# Side-chain requirements of a nanobody designed against KaiB

An arginine projecting from a helix was the most distinctive residue of the site examined here, and three side chains of the starting nanobody's first two loops gathered around it. The target was the circadian clock protein KaiB from Longimicrobium, and the binder was a nanobody (VHH) of 123 residues.

Target sequence: MHDSSGAAAPLRLRLYISGNAPNSLSAIRNLRVIAGEHLSGPYEIEVVDVVTDGVRAVHDRILVTPTLLLVDHPHVRVLGNLSDTARVLATILPHDQPHARS

Starting nanobody: DVQLVESGGGLVQPGGSLRLSCAASGFTISRYDMGWFRQAPGKEREFIGAIMPPRNGKFYAISEKGRFTISRDNSKNTLYLQMNSLRPEDTAVYYCAKMSGDEVVSAGSYDYWGQGTLVTVSS

In silico complex, binder last:
Amino acid sequence: MHDSSGAAAPLRLRLYISGNAPNSLSAIRNLRVIAGEHLSGPYEIEVVDVVTDGVRAVHDRILVTPTLLLVDHPHVRVLGNLSDTARVLATILPHDQPHARS
Amino acid sequence: DVQLVESGGGLVQPGGSLRLSCAASGFTISRYDMGWFRQAPGKEREFIGAIMPPRNGKFYAISEKGRFTISRDNSKNTLYLQMNSLRPEDTAVYYCAKMSGDEVVSAGSYDYWGQGTLVTVSS
């Protein structure tokens, strides 16, 4: 059961990118489509450019971009441009927190 | 006739807060991705964040964790940007925009823009 009294907080994702690199732009585009088509609850995606915010990338131990992680479970991550929809969904969908249903 | 009109800009002291509004007409904002950008003098437009239908999914560029929040009021057809803990480097013209393309962080994916509202954070 979603505990609306304690935290109606969105699913928080962080996508580390490197400037306008093609794989970084693809990851942003793919994540937008995947989240919009498959997540039922609220979500927030933080896009962090390691070129301008290297401190955050070091803190999260980002070794390659693009990298998607769950903010509340930062060990849960997907590397690459997120073109493998099934892999991205397997990672993020279990954390989807839809509003009360039924 | 699509129009976007930003308001709420002004002079604010560092540490202050502002809420910007973007009143839309000629289309229903709840059906489109809507974004906020800013442009400081001599700089390119910088993506701040966007809000997406149907579940109000949000994208944010991180320049400062949690300071900016995008929201919308569909009954007023209005998009908002709440800005807290403002700093002199937040001084810019702020724009809202309607997305038409597929790259949420790219200004080129937005086909309609407001005229902008100036935010000045003076130390």

All structures were modelled, and every verdict on binding is a prediction drawn from those models, not a measurement. Numbering runs sequentially along each chain and follows no antibody scheme.

The arginine, KaiB R32, formed a salt bridge with nanobody D33 in CDR1 and lay against M52 and F59 in CDR2, as well as M99 in CDR3. Nanobody E103 paired with KaiB R29, while the backbones of nanobody K58, Y60 and I62 hydrogen-bonded to the target strand running from Y43 to V47. Each candidate was made by mutating the incumbent, the best nanobody at that point.

## 1. F59W, D102S and V104Y

F59 rested on KaiB R32, I45 and V47, D102 on target R29, and V104 grazed target I28 and R32. In simulations of the complex, the variant was predicted to bind far less favorably than the incumbent. W59 additionally reached KaiB I28 and L31, and Y104 met target R32, but S102 left target R29. The added contacts did not explain the loss, and no single mutation could be blamed.

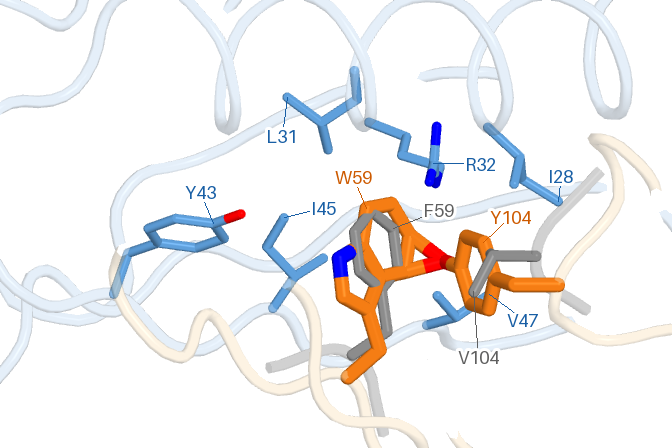
F59W and V104Y with KaiB I28, L31, R32, Y43, I45 and V47, with old side chains gray, new ones orange and target residues blue. Each close-up shows one of several predicted models, with close polar atoms joined by dashes; the discussion ignores those that don't recur across predictions.

## 2. I29L, P54K and M99L

In CDR1, I29 had no stable target contact; P54 in CDR2 brushed KaiB G36, and M99 lay against KaiB R32. With these mutations in place, the target was predicted to be engaged better, and all three were carried forward. L29 remained clear of the target, K54 grazed KaiB Y43 and L99 only skimmed KaiB R32, while framework I62 lost contacts with the target strand. This sparser interface offered no evident reason for the gain.

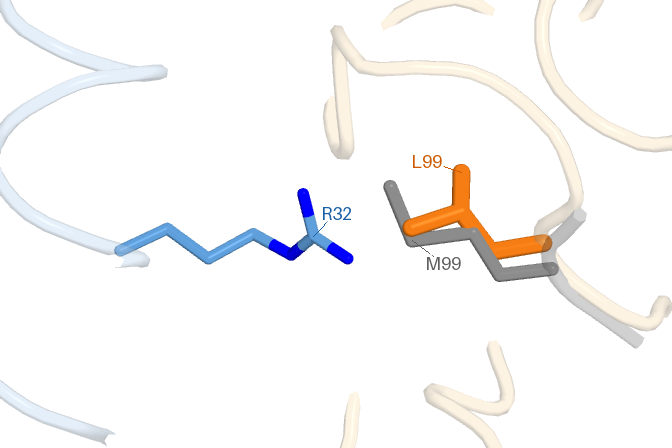
M99L beside KaiB R32.

## 3. F59K, D102N and E103A

These mutations removed the ring beside KaiB R32 and both CDR3 acids beside KaiB R29. Applied to the incumbent, they strongly disfavored predicted binding, and no reliable pose emerged. A lysine near an arginine and the loss of the E103 salt bridge were both plausible causes.

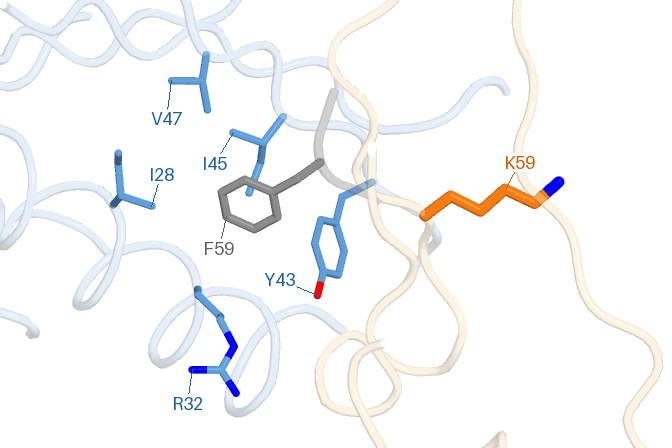
F59K, overlaid on the earlier design's pose, with KaiB I28, R32, Y43, I45 and V47.

## 4. Y32N and V105M

Nanobody Y32 in CDR1 made no lasting target contact, whereas V105 in CDR3 touched KaiB I28. The variant was computed to bind more favorably and became the incumbent. N32 stayed out of the interface, while M105 spanned target I28 and V47. The longer, flexible methionine probably joined nonpolar surfaces on the helix and strand, although its effect was not separated from that of Y32N.

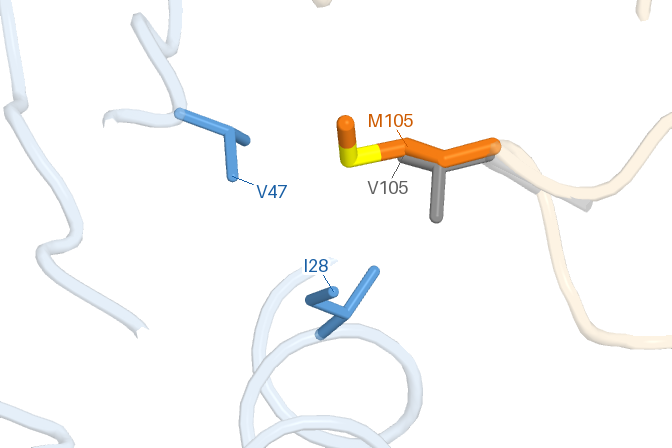
V105M with KaiB I28 and V47.

## 5. M105A

The methionine spanning KaiB I28 and V47 was next shortened to alanine. With M105A in place, modelled engagement was worse, so M105 was retained. Alanine lost target V47 and scarcely reached I28, suggesting that nonpolar reach mattered here.

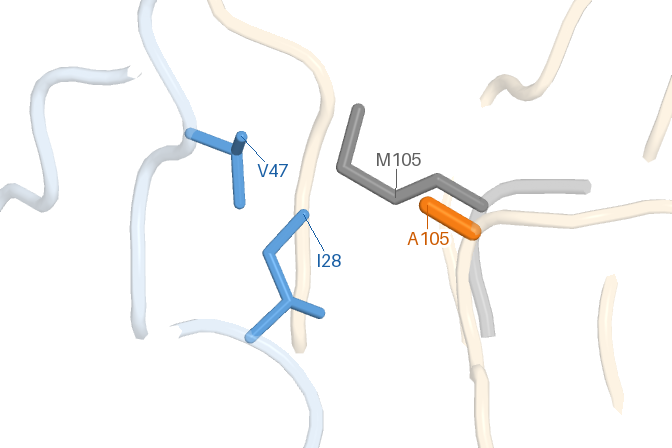
M105A with KaiB I28 and V47.

## 6. P53S

P53 in CDR2 had no persistent contact with the target. Applied to the incumbent, P53S favored predicted binding and was kept. Serine made no steady contact either, but the backbone of nanobody G101 gained a hydrogen bond to KaiB R32, and F59 drew away from KaiB V47. Releasing proline's backbone constraint may have let the loops settle differently.

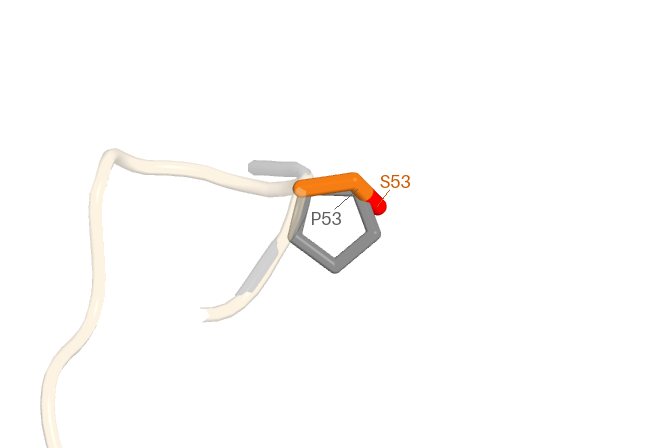
P53S, with no target residue near enough to be drawn.

## 7. F59T

F59 now lay against KaiB R32 and I45. In simulations, the F59T variant was predicted to bind less favorably than the incumbent. Threonine kept target I45 but lost R32, and new hydrogen bonds from nanobody R55 to KaiB G36 and from the D102 backbone to KaiB R32 did not compensate. A small polar side chain presumably could not replace the broad face that a phenyl ring offers an arginine.

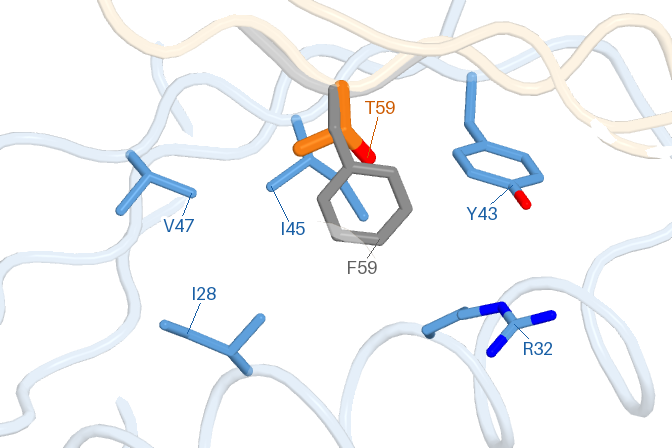
F59T with KaiB I28, R32, Y43, I45 and V47.

## 8. F59Q and E103M

F59 covered KaiB R32 and I45, and E103 was paired with KaiB R29. With both replaced, the target was predicted to be engaged far worse, and the complex could not be modelled with confidence. Losing an aromatic surface and a charge pair together was the likely cause.

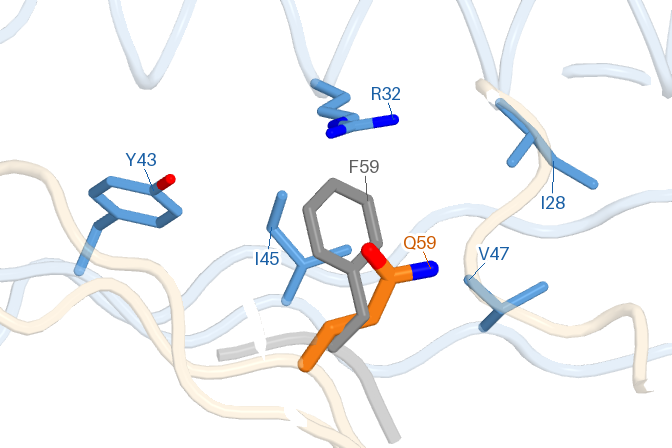
F59Q with KaiB I28, R32, Y43, I45 and V47.

## 9. K58Y and F59Q

The same ring was replaced along with its neighbor K58, which touched KaiB E44 and shared backbone hydrogen bonds with KaiB Y43 and I45. The pair strongly disfavored computed binding, again leaving the pose uncertain. F59Q, common to this candidate and the previous one, was a reasonable suspect but was never tested alone.

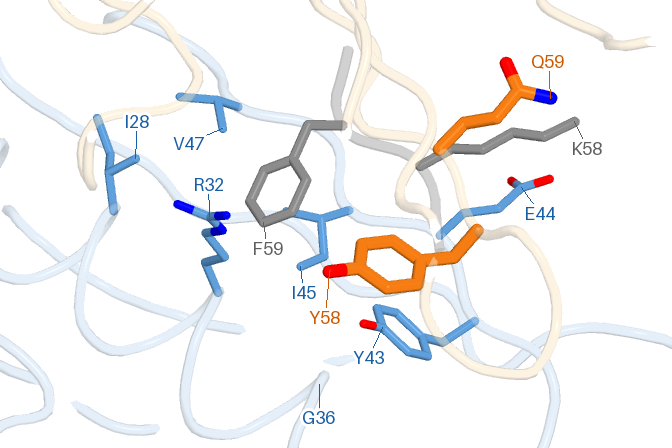
K58Y and F59Q with KaiB I28, R32, G36, Y43, E44, I45 and V47.

## 10. V104A

V104 in CDR3 made only glancing contact with KaiB I28 and R32. The V104A variant was computed to bind less favorably than the incumbent. Alanine grazed only target R32, and nanobody R55 lost contact with KaiB G41, although the D102 backbone gained a hydrogen bond to target R32. Valine's branched side chain may have helped to shape the loop.

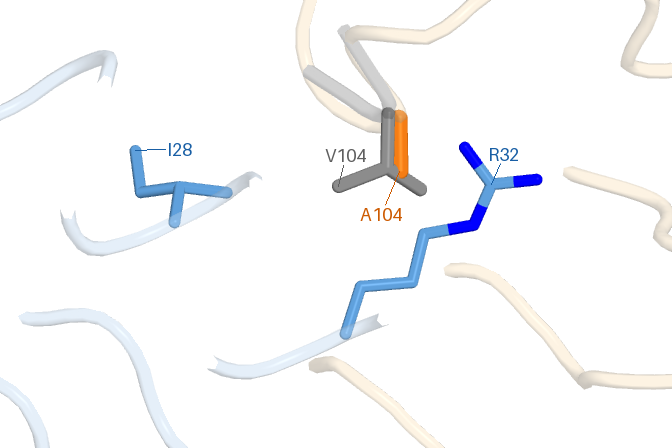
V104A with KaiB I28 and R32.

## 11. D102R

D102 rested against KaiB R29, and this mutation reversed its charge. With D102R in place, predicted engagement was about as good as the incumbent's, and the mutation was not adopted. R102 remained against target R29 despite their like charges. New hydrogen bonds, from its backbone to KaiB R32 and from nanobody R55 to KaiB G36, may have offset any repulsion.

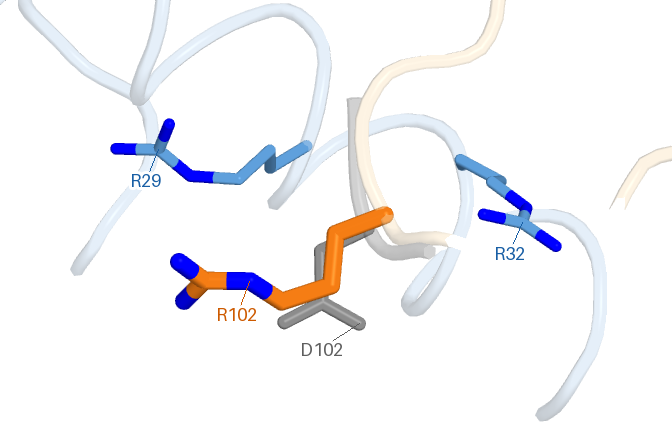
D102R with KaiB R29 and R32.

## 12. E103D

E103, the salt-bridge partner of KaiB R29, was shortened by one methylene group. The mutation was essentially neutral for predicted binding, and E103 stayed. Aspartate preserved the bridge, while nanobody L99 and D102 gained contacts with KaiB R32. The flexible target arginine apparently accommodated either length of acid.

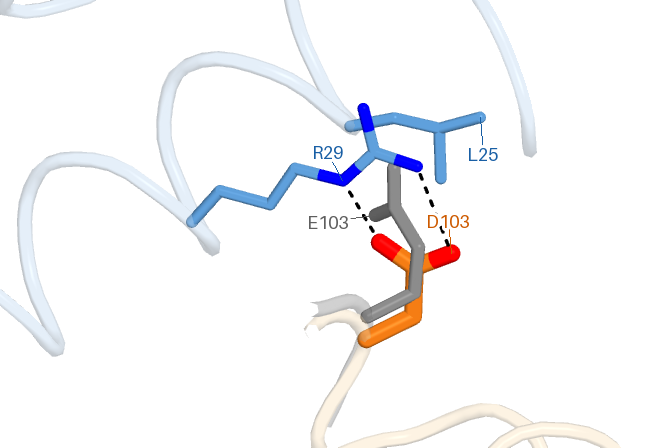
E103D with KaiB L25 and R29.

## 13. N56T and F59R

In CDR2, N56 brushed KaiB Y43, and F59 lay on KaiB R32 and I45. In simulations, the variant was predicted to bind far less favorably and found no dependable pose. Placing an arginine beside target R32 may have been repulsive, though N56T could also have contributed.

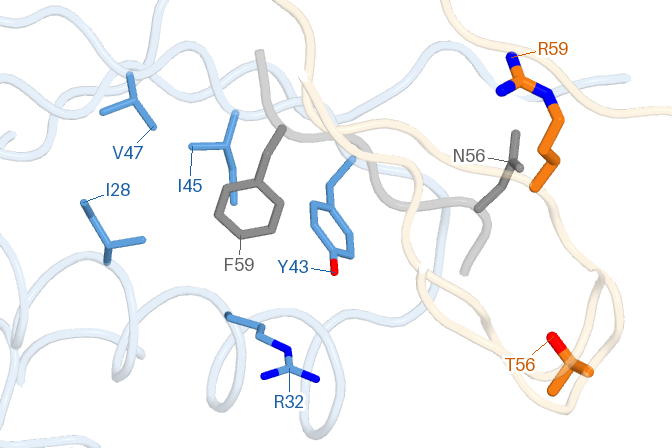
F59R and N56T, overlaid on the earlier design's pose, with KaiB I28, R32, Y43, I45 and V47.

## 14. D102N

D102, next to KaiB R29, was exchanged for its uncharged amide. The target was predicted to be engaged about as well as by the incumbent, which was retained. N102 kept the same contact. Together with D102R, this suggested that charge mattered little at this position.

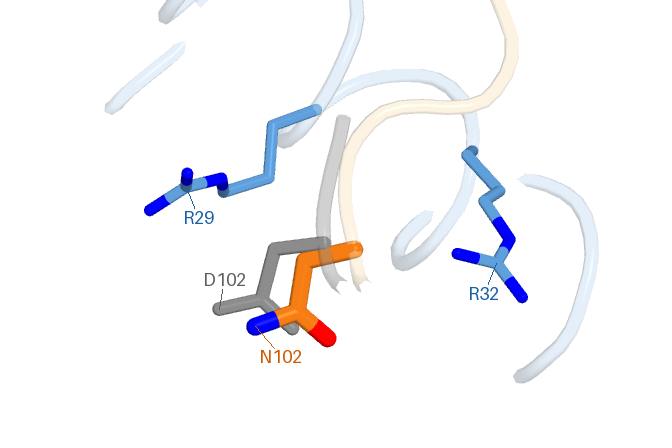
D102N with KaiB R29 and R32.

## 15. G57S and L99I

G57 in CDR2 lightly touched KaiB Y43, as L99 in CDR3 did KaiB R32. Applied to the incumbent, the mutations strongly disfavored predicted binding. S57 pressed against target Y43 and hydrogen-bonded to its backbone, and I99 still skimmed target R32. However, nanobody R55 lost KaiB Y43 and M52 lost KaiB R32. A side chain at 57 may have displaced its neighbors, although L99I could not be excluded.

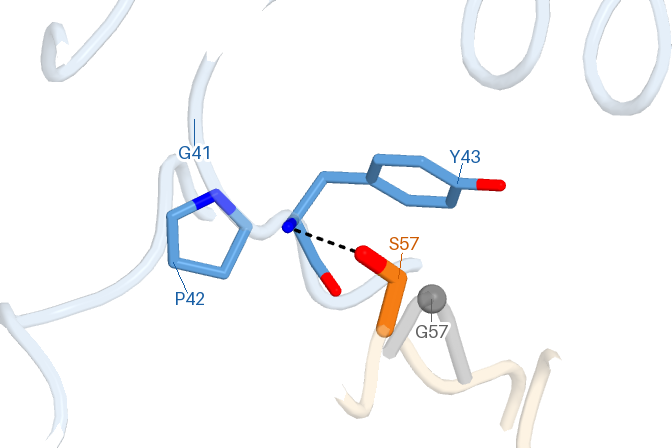
G57S with KaiB G41, P42 and Y43.

## 16. G57S, F59Y and M105H

G57 bordered KaiB Y43, F59 covered KaiB R32 and I45, and M105 by now rested on KaiB V47. The variant was computed to bind far less favorably. S57 and Y59 both contacted target Y43, and H105 met target I28 in place of V47. Nanobody M52 and R55 lost the same contacts as in the previous candidate, which implicated G57S without isolating it.

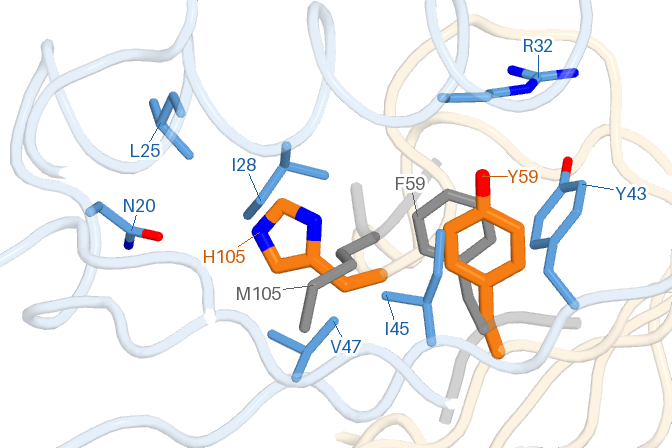
F59Y and M105H with KaiB N20, L25, I28, R32, Y43, I45 and V47.

## 17. R55Q and M105F

R55 in CDR2 hydrogen-bonded to the backbone of KaiB L39 and lay along target S40, G41 and Y43; M105 touched target V47. With both mutated, modelled engagement was far worse. Q55 stayed on the target loop without the hydrogen bond, F105 contacted KaiB I28 and V47, and M52 lost KaiB R32. Either the missing bond or the rigid ring could have unsettled the fit.

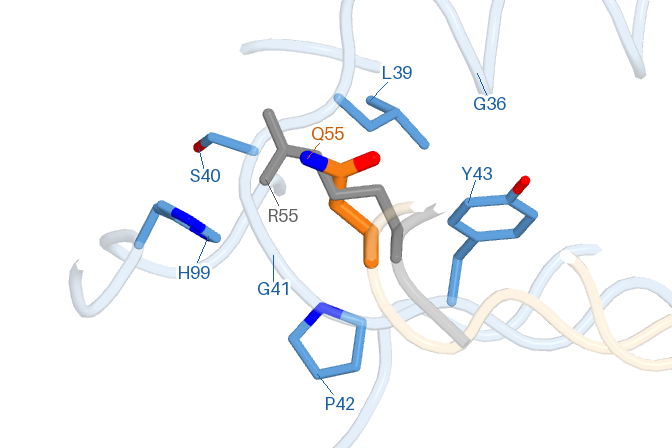
R55Q with KaiB G36, L39, S40, G41, P42, Y43 and H99.

## 18. G57E and L99W

G57 and L99, in marginal contact with KaiB Y43 and R32 respectively, were both enlarged. The combination strongly disfavored predicted binding and yielded no trustworthy pose. Crowding at either position was possible, but there were no reliable contacts to confirm it.

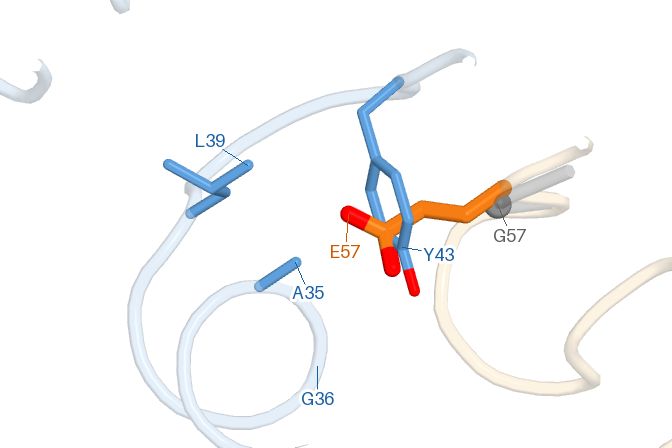
G57E, overlaid on the earlier design's pose, with KaiB A35, G36, L39 and Y43.

## 19. G101E

G101 in CDR3 hydrogen-bonded to KaiB R32 through its backbone. In simulations, the G101E variant was predicted to bind about as favorably as the incumbent and did not replace it. Glutamate only grazed target R32 and formed no salt bridge, and the backbone bond it lost appeared to be dispensable.

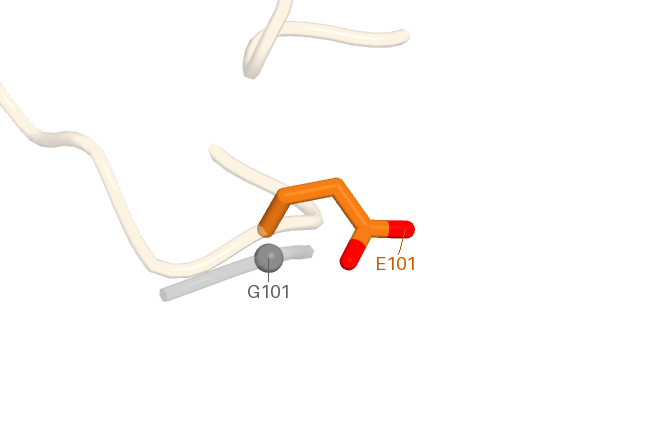
G101E, with no target residue near enough to be drawn.

## The resulting design and the preferences of the site

The best design was candidate 6, which carried I29L, Y32N, P53S, P54K, M99L and V105M. It was predicted to bind far better than the starting nanobody, and its interface was modelled with confidence.

Final sequence: DVQLVESGGGLVQPGGSLRLSCAASGFTLSRNDMGWFRQAPGKEREFIGAIMSKRNGKFYAISEKGRFTISRDNSKNTLYLQMNSLRPEDTAVYYCAKLSGDEVMSAGSYDYWGQGTLVTVSS

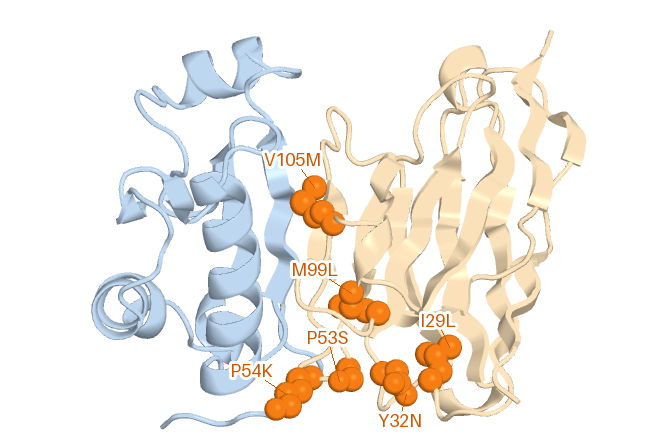
The final complex, with KaiB pale blue, the nanobody pale orange and side chains that differ from the start as orange spheres.

The predictions favored a binder that paired with the KaiB strand through the backbones of K58, Y60 and I62, and surrounded KaiB R32 with an acid at 33, methionine at 52 and phenylalanine at 59. They also favored a long, flexible nonpolar side chain at 105 near target V47, valine over alanine at 104, and serine over proline at 53. Either acid at 103 served target R29, while positions 101 and 102 tolerated the changes tried.

The main change to avoid was replacement of F59, since every candidate lacking it was predicted to bind worse, including those with other aromatic rings, although only threonine was tested alone. Truncating 104 or 105 was also predicted to be costly. On the less direct evidence of combined mutations, the predictions favored keeping R55 against the target loop, glycine at 57 beside KaiB Y43, and leucine over isoleucine or tryptophan at 99.